Client: The target is a beta-lactamase-inhibitor-like, PepSY-like domain-containing protein from Chitinophagaceae.

Target sequence: MIRWLWIITLWFLAACNEREMQAPLATAVANNITEQATALPEALADHIKTNFSQWHVVEKNDYSKTWWSFYDSSYNPCWARTDINDDQLADYALWLKKDNQLRLVICTGTASHSFANYTVNDLNVPFNEKEHNLAAGIAVAPPAQIDVAYPRIQSLILKSNGFALMELEERTRIYYWENGNLQTFYTK

Starting binder sequence: MAEIYRLNVPFGSEEAKKLIKELAKEYGGQLYPAMFRDEESDVPFTVLLYDAKRREYVTVEFE

The predicted pose of the binder on its target:
Amino acid sequence: MIRWLWIITLWFLAACNEREMQAPLATAVANNITEQATALPEALADHIKTNFSQWHVVEKNDYSKTWWSFYDSSYNPCWARTDINDDQLADYALWLKKDNQLRLVICTGTASHSFANYTVNDLNVPFNEKEHNLAAGIAVAPPAQIDVAYPRIQSLILKSNGFALMELEERTRIYYWENGNLQTFYTK
Amino acid sequence: MAEIYRLNVPFGSEEAKKLIKELAKEYGGQLYPAMFRDEESDVPFTVLLYDAKRREYVTVEFE
Repeated sequence: MIRWLWIITLWFLAACNEREMQAPLATAVANNITEQATALPEALADHIKTNFSQWHVVEKNDYSKTWWSFYDSSYNPCWARTDINDDQLADYALWLKKDNQLRLVICTGTASHSFANYTVNDLNVPFNEKEHNLAAGIAVAPPAQIDVAYPRIQSLILKSNGFALMELEERTRIYYWENGNLQTFYTK
Repeated sequence: MAEIYRLNVPFGSEEAKKLIKELAKEYGGQLYPAMFRDEESDVPFTVLLYDAKRREYVTVEFE
């Protein structure tokens, strides 16, 4: 039996969800996230310019029609902001491109205007900028127990917000902080 | 163990894409690919869905 009655009232106000909430609320929430995403903090933008000078944050139009057939166009898959290590400093995951190469960078805040970088290369995610074929995007993974039933039962107790790299038609990789280090959980 | 919800629609069908988009709008746009069948596996396609009200991930299976 399908149970599809979940309404996120703690995150979106206690308003009724009907037709008015399907578009305007989702758009408003996505615009708030997108405004934070399109308005990278100046310190982070300078950090990227200095440390990844030939690399650029991917853009929504790099994504395939297939990707946008599954995700709302107001969603920003290009980067995300959360506190991954509970130190009350903003942390960021960014999808960077250089020509047809991709790089995932997690920048953890270390002070008001400083970041430490954790770079993931060789993700084997297909990308050709001119073909607009990107099909992997970034989200925040909220803390909870994560159970994966297939192919074998695997579980993660996610204690803080993590970053998810959602690879359409492949898997999700969850990057999370544990014991002072960045860890990875794979759904497949 | 999270609950598993089965949908009687193929992953990639227009019905499934519409359902995924409706779920994404309701829950803030977070459907997480979990397991995709390859040519040598009969394991179903699944996604994780975060239910912020219950603060839990649930598994959704497709045909």

The complexes are modelled, and each change in binding is a structure prediction model's judgment of that variant's interface, not a measurement.

The first design is A2S + P44T + A52K, all in binder loops. In the starting binder, Ala2 makes a backbone H-bond to the target's Asp147, Pro44 packs against its Tyr150, and Ala52 rests on its Trp11. How does the trio fare?

Consultant: It ranks worse than the start, so the start remains the running best. Ser2 keeps the backbone H-bond and adds a side-chain H-bond to the target's Asp147. Thr44 and Lys52, however, make no steady contact with the target. A likely reason is the loss of nonpolar contact with Tyr150 and Trp11, though the three substitutions can't be separated here.

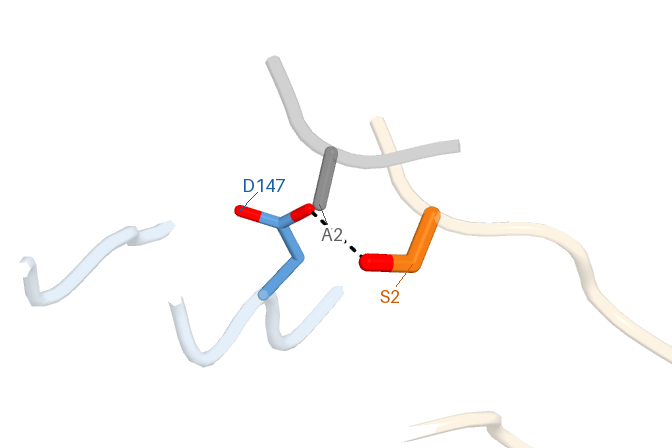
Close-up of A2S, with the old binder side chain in gray, the new one in orange and the target's Asp147 in blue. Dashes in these pictures mark polar contacts in a single prediction; the text goes by what most predictions agree on, which may be fewer bonds.

Client: Next, on the same starting binder, is K17Y + E22Y + Y57L. Lys17 and Glu22 sit on the helix; Lys17 packs on the target's Ser69 and Phe70, while Glu22 touches nothing steadily. Tyr57, on the last strand, packs on the target's Pro142, Ala144 and Ile146, and its side chain H-bonds to the backbone of Pro142. What happens?

Consultant: The predicted effect is strongly negative, and the running best stays put. The model no longer settles on a trustworthy arrangement of the two chains, so the new contacts can't be read. One plausible contributor is Leu57: it is nonpolar and cannot replace the tyrosine's side-chain H-bond. The two new helix tyrosines may matter just as much.

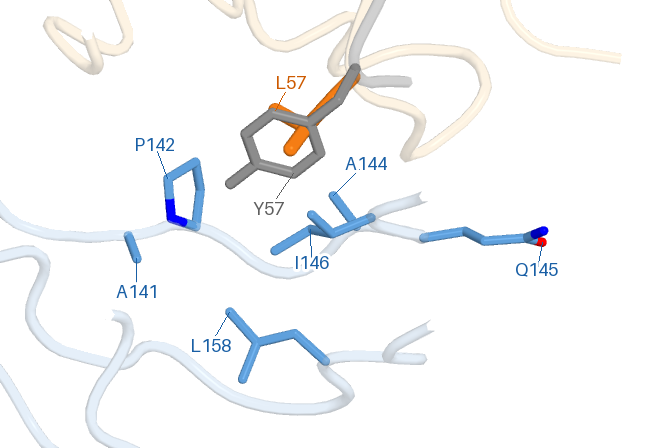
Close-up of Y57L, with the target's Pro142, Ala144 and Ile146 among the residues drawn.

Client: Then Y32T + M35Y + E61V, still on the start. Tyr32, on the binder's second strand, packs on the target's Ala164, Met166 and Thr172 and H-bonds to the backbone of Val140. Met35, on the same strand, packs on Tyr150, Pro151 and Lys188. Glu61, on the last strand, only grazes Tyr150. Does this trio help?

Consultant: No, it is a far poorer predicted binder and is not carried forward. Thr32 keeps only a faint touch on the target's Met166. Tyr35 moves to Leu168 and Glu169 and forms backbone H-bonds with Thr172, while Val61 contacts nothing steadily. The pose shifts, and the binder's Leu31 and Pro33 lose their backbone H-bonds to the target's Tyr71 and Thr172. Threonine is much smaller than tyrosine, which probably explains the thin contact at position 32, but the overall drop belongs to the group.

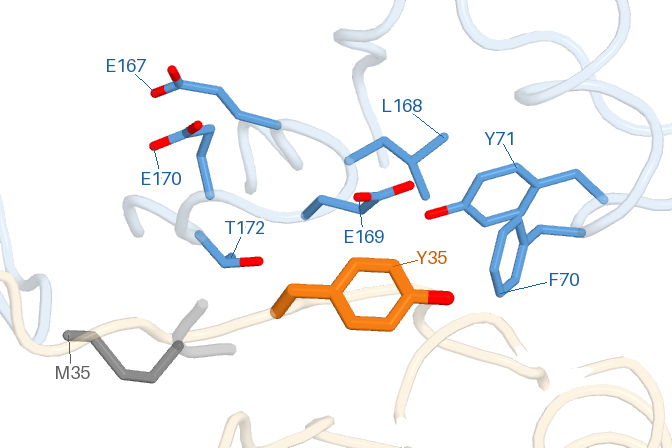
Close-up of M35Y, with the old binder laid onto the new pose and the target's Leu168, Glu169 and Thr172 among the residues drawn.

Client: F36Y is a single substitution in the loop just after that strand. Phe36 packs on the target's Glu169 and Glu170. What does the added hydroxyl do?

Consultant: Very little: the design ranks level with the running best and does not replace it. Tyr36 makes only light contact with the target's Glu170 and Lys188, and the pose moves somewhat. The weaker contact would suggest a loss, so the contacts don't explain why the ranking holds steady.

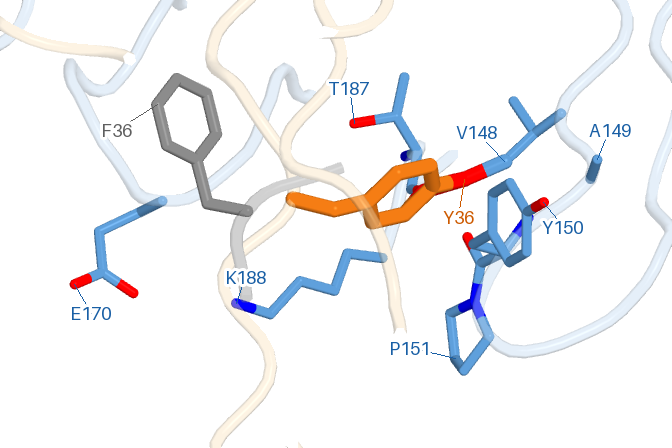
Close-up of F36Y, with the old binder laid onto the new pose and the target's Glu170 and Lys188 among the residues drawn.

Client: M35A + Y50F also starts from the original binder. Met35 touches the target's Tyr150, Pro151 and Lys188, and Tyr50, on the third strand, packs on Pro142. What is the prediction for this pair?

Consultant: It ranks better and becomes the running best, so both substitutions are carried forward. Ala35 still packs on the target's Tyr150 and Lys188, and the binder's Val43 now reaches Pro151. Phe50 keeps its place on Pro142. Phenylalanine retains the aromatic ring without the hydroxyl, which may suit a contact with proline, but the pair does not show which change earns the gain.

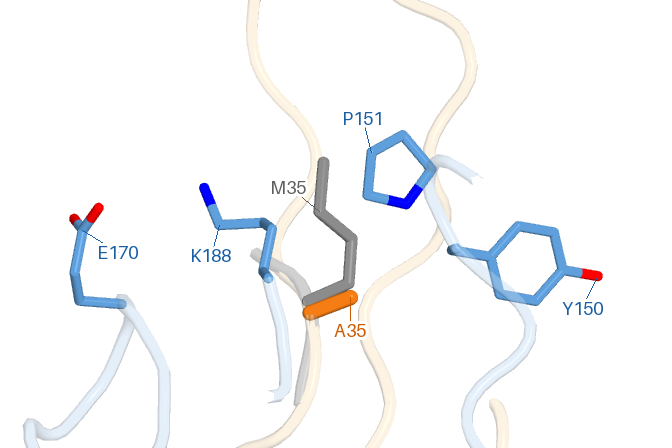
Close-up of M35A, with the target's Tyr150, Pro151 and Lys188 among the residues drawn.

Client: On that new background, Y32M comes alone. Tyr32 still packs on the target's Ala164, Met166 and Thr172 and H-bonds to the backbone of Val140. Is methionine a fair exchange?

Consultant: The predicted effect is positive, and Y32M joins the running best. Met32 gives up the H-bond but packs on the target's Ala141 as well as Ala164, Met166 and Thr172. The likely reason is that a long, nonpolar side chain suits this mostly nonpolar patch. Because the substitution stands alone, the gain can be assigned to it.

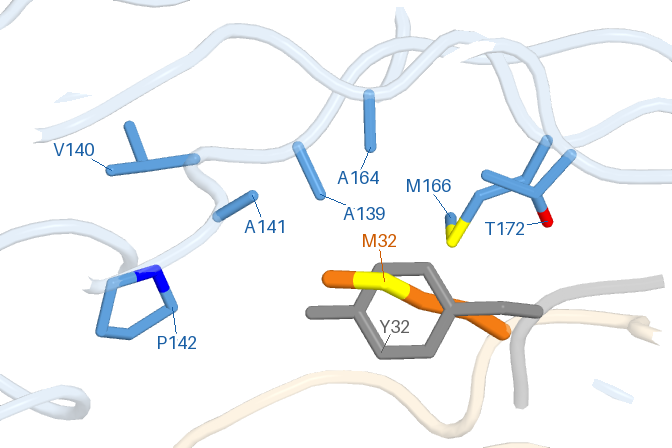
Close-up of Y32M, with the target's Ala141, Ala164, Met166 and Thr172 among the residues drawn.

Client: A2S returns, now as A2S + A24S + F36P. In the running best, Ala2 packs on the target's Asp147, Ala24 on the helix has no steady contact, and Phe36 packs on Glu169 and Glu170. Where does this design land?

Consultant: It is a better predicted binder, and all three substitutions are kept. Ser2 H-bonds to the target's Asp147 through both backbone and side chain. Ser24 packs on Tyr71, and its side chain H-bonds to the backbone of Phe70 and Asp72. Pro36 packs on Glu170 and Lys188. Elsewhere, the binder's Leu19 gains contact with the target's Ile8 and Trp11, while Phe11 and Lys17 lose some of theirs. The small polar serines plausibly help by adding H-bonds, but the credit is shared among the three.

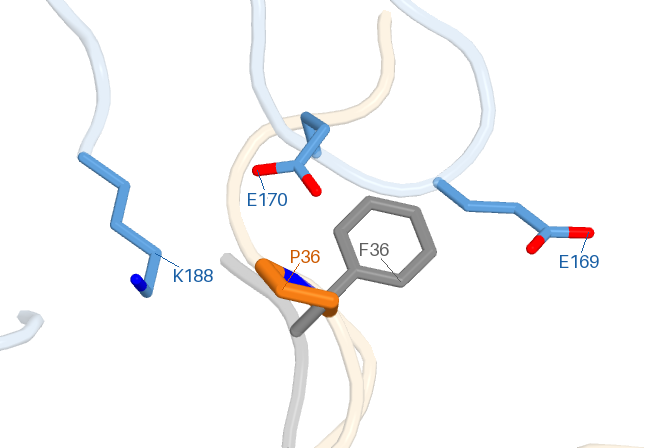
Close-up of F36P, with the target's Glu169, Glu170 and Lys188 drawn.

Client: R37D follows on this updated binder. Arg37 is in the loop beside Pro36 and makes no steady contact with the target. Can such a residue matter?

Consultant: It can: R37D ranks far worse, and the running best is unchanged. Asp37 puts a negative charge close to the target's Glu169, which is also negative, so repulsion is the likely reason. The pose shifts too, and the binder's Tyr5 loses its packing on the target's Trp4 and Leu5.

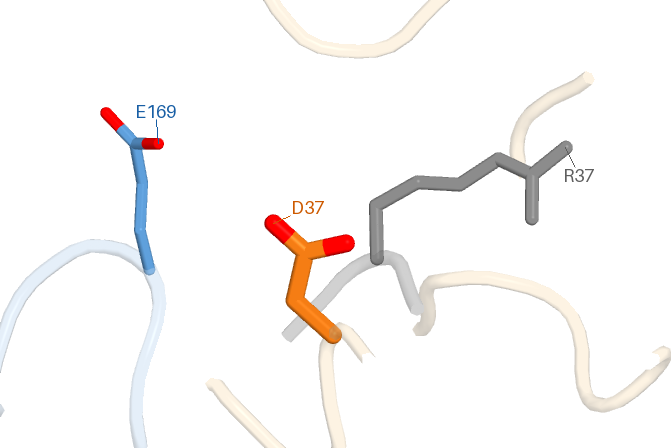
Close-up of R37D, with the old binder laid onto the new pose and the target's Glu169 drawn.

Client: G12S changes another loop residue without a steady target contact, just before the helix. What does the serine do there?

Consultant: Nothing of note. The ranking is about the same, and Gly12 stays in the running best. Ser12 also lacks a steady contact, although the binder's Thr46 now packs on the target's Tyr150. With no direct contact before or after, a neutral result is unsurprising.

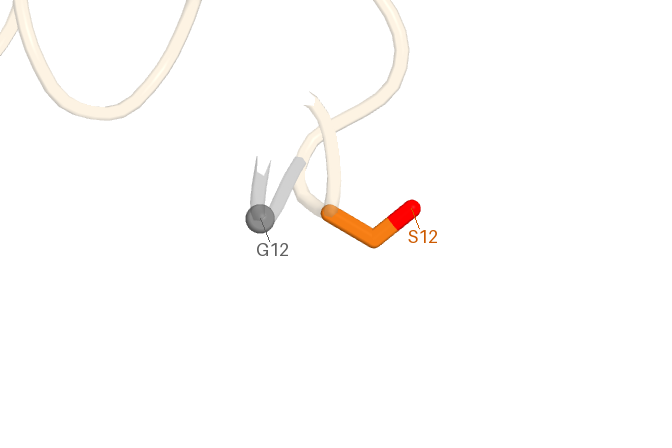
Close-up of G12S, where no target residue is close enough to be drawn.

Client: K18Q + K53Q + R54E changes three positively charged residues. Lys18, on the helix, packs on the target's Trp11; Lys53, in a loop, packs on Ala26; its neighbor Arg54 has no steady contact. What is the outcome?

Consultant: This is a far poorer predicted binder, and none of it is carried forward. Gln18, Gln53 and Glu54 all lack steady contact with the target. The binder's Tyr5 also loses Leu5, and Lys21 loses its H-bond to the backbone of Tyr71. The shorter glutamines may not reach what the lysines covered, but the charge change could contribute too, and the trio doesn't separate these effects.

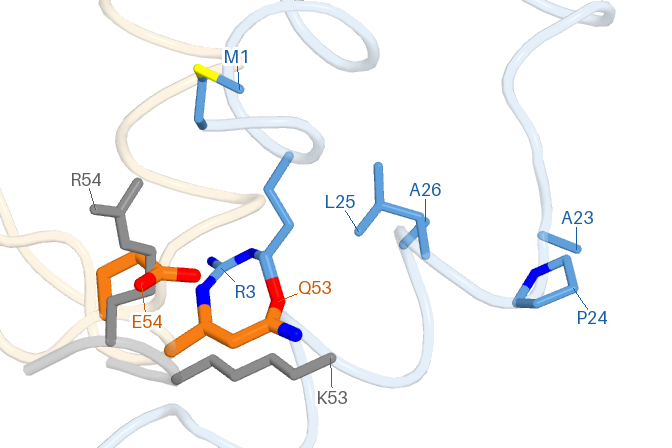
Close-up of K53Q and R54E, with the target's Pro24, Leu25 and Ala26 among the residues drawn.

Client: Now M1K + E26R + P33V. Met1 packs on the target's Asp147. Glu26, on the helix, packs on Arg3 and forms a salt bridge with it. Pro33, on the second strand, packs on Met166 and Leu168 and has backbone H-bonds with Thr172. How does the model rank it?

Consultant: Far worse, leaving the running best in place. Lys1 only brushes the target's Asp147. Arg26 loses the salt bridge and has just a backbone H-bond to Thr27. Val33 barely meets Thr172 and Thr187, and the backbone H-bonds are gone. Replacing a negative residue with a positive one opposite Arg3 is a likely liability, but how much each substitution costs is unknown.

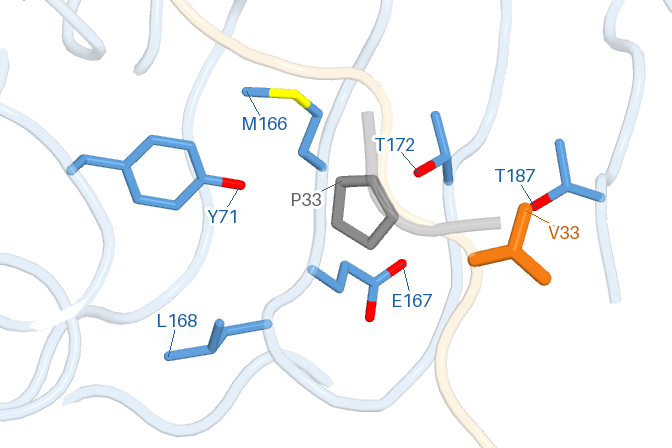
Close-up of P33V, with the target's Met166, Leu168, Thr172 and Thr187 among the residues drawn.

Client: K18L + L19D + L31F comes next. Lys18 packs on the target's Trp11, and its helix neighbor Leu19 packs on Ile7, Ile8 and Trp11. Leu31, on the second strand, packs on Phe70 and makes a backbone H-bond to Tyr71. Better or worse?

Consultant: Worse, so the running best holds. Phe31 looks sound locally: it packs on the target's Phe70, Tyr71 and Leu168 and keeps the backbone H-bond. Leu18 and Asp19, though, have no steady contact. A charged aspartate is a poor match for the nonpolar surface Leu19 covered, which probably hurts, although the three changes are not tested apart.

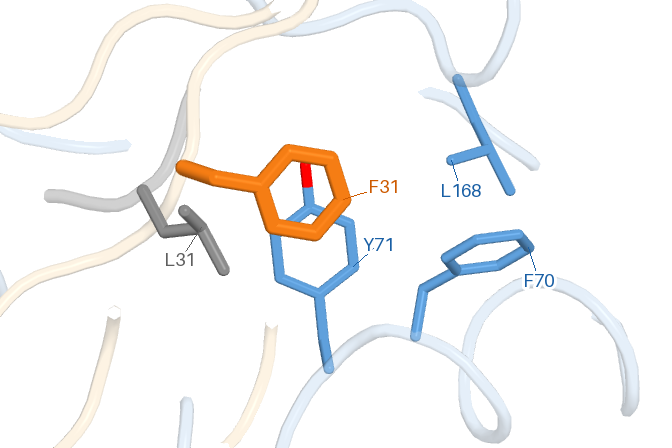
Close-up of L31F, with the target's Phe70, Tyr71 and Leu168 drawn.

Client: A52K, part of the very first design, now appears alone. In the running best, Ala52 has no steady contact with the target. Does lysine change the ranking?

Consultant: It does, for the worse, and Ala52 stays. Lys52 finds no steady contact either, so its own contacts don't explain the drop. The pose shifts: the binder's Tyr5 loses the target's Trp4 and Leu5, and Leu19 loses Trp11, while Phe11 and Lys17 gain contact with Phe70. This also makes A52K a plausible contributor to the first design's poor showing.

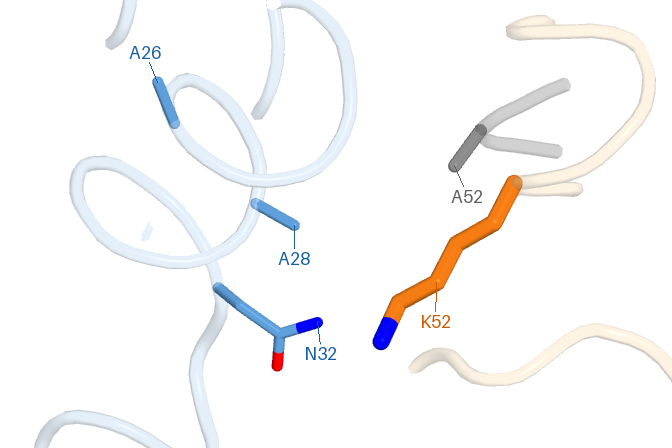
Close-up of A52K, with the target's Ala26, Ala28 and Asn32 drawn.

Client: P44N + L48R revisits the loop proline. Pro44 packs on the target's Tyr150, and Leu48, on the third strand, lightly touches Ile146, Asp147, Val148 and Thr187. What does the model make of the pair?

Consultant: The predicted effect is strongly negative, and neither change is adopted. The model can't place this variant reliably, so its contacts say little. Putting a charged arginine where leucine sat near Ile146 and Val148 is a reasonable suspect, but losing Pro44 could also contribute.

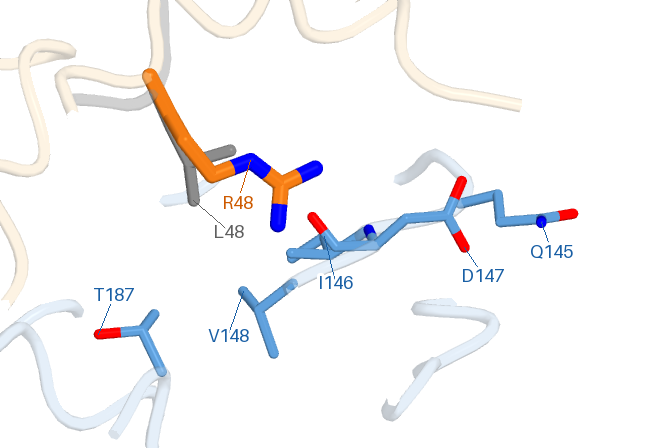
Close-up of L48R, with the variant laid onto the earlier design's pose and the target's Ile146, Asp147, Val148 and Thr187 among the residues drawn.

Client: And A34V + S41T? Ala34, on the second strand, makes a backbone H-bond to the target's Thr187, while Ser41, in a loop, has no steady contact.

Consultant: The pair ranks about the same, so the running best is not replaced. Val34 keeps the backbone H-bond and adds packing on the target's Val148 and Thr187; Thr41 contacts nothing steadily. Meanwhile, the binder's Met1 loses its packing on Asp147 and Glu26 loses its packing on Arg3. These losses may offset the gain from the larger valine.

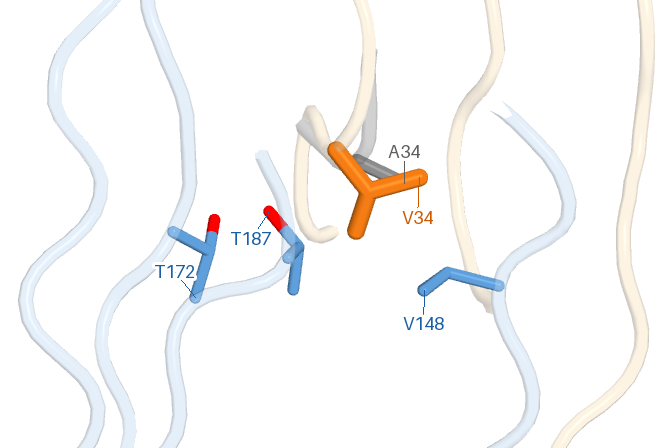
Close-up of A34V, with the target's Val148, Thr172 and Thr187 drawn.

Client: Which design stands as the overall best?

Consultant: The one completed by A2S + A24S + F36P, on top of M35A + Y50F and Y32M. It is predicted to be a far better binder than the start.

Final binder sequence: MSEIYRLNVPFGSEEAKKLIKELSKEYGGQLMPAAPRDEESDVPFTVLLFDAKRREYVTVEFE

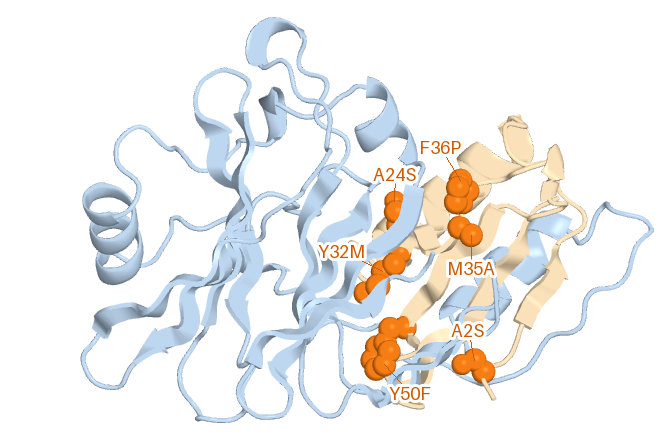
The whole final complex, with the target in pale blue, the binder in pale orange and the side chains that differ from the start as orange spheres.

Client: What, then, does this target want from a binder?

Consultant: The predictions favor a nonpolar second strand. Position 32 wants a long, nonpolar side chain against the target's Ala141, Ala164 and Met166; methionine beats tyrosine there in a clean comparison. Pro33 is worth keeping for its packing and its backbone H-bonds to Thr172, though its replacement was tested only in a group. Ala35 and Pro36 belong to successful groups, so their individual value is unproven.

On the helix, the modelled interface has Leu19 against the target's Ile7, Ile8 and Trp11, Lys18 also on Trp11, and Glu26 paired with Arg3. That argues for a nonpolar residue at 19, a lysine at 18 and a negative charge at 26, all supported only by grouped changes. Small polar serines at 2 and 24 add H-bonds, but A2S appears in both a losing and a winning group. On the later strands, Phe50 and Tyr57 both pack on Pro142, and Tyr57 adds an H-bond to its backbone, so aromatic residues look suitable there.

The clearest things to avoid are a negative charge at 37, near Glu169, and lysine at 52, since each ranks worse on its own. More tentatively, avoid aspartate at 19, arginine at 26 or 48, and polar replacements for Pro44.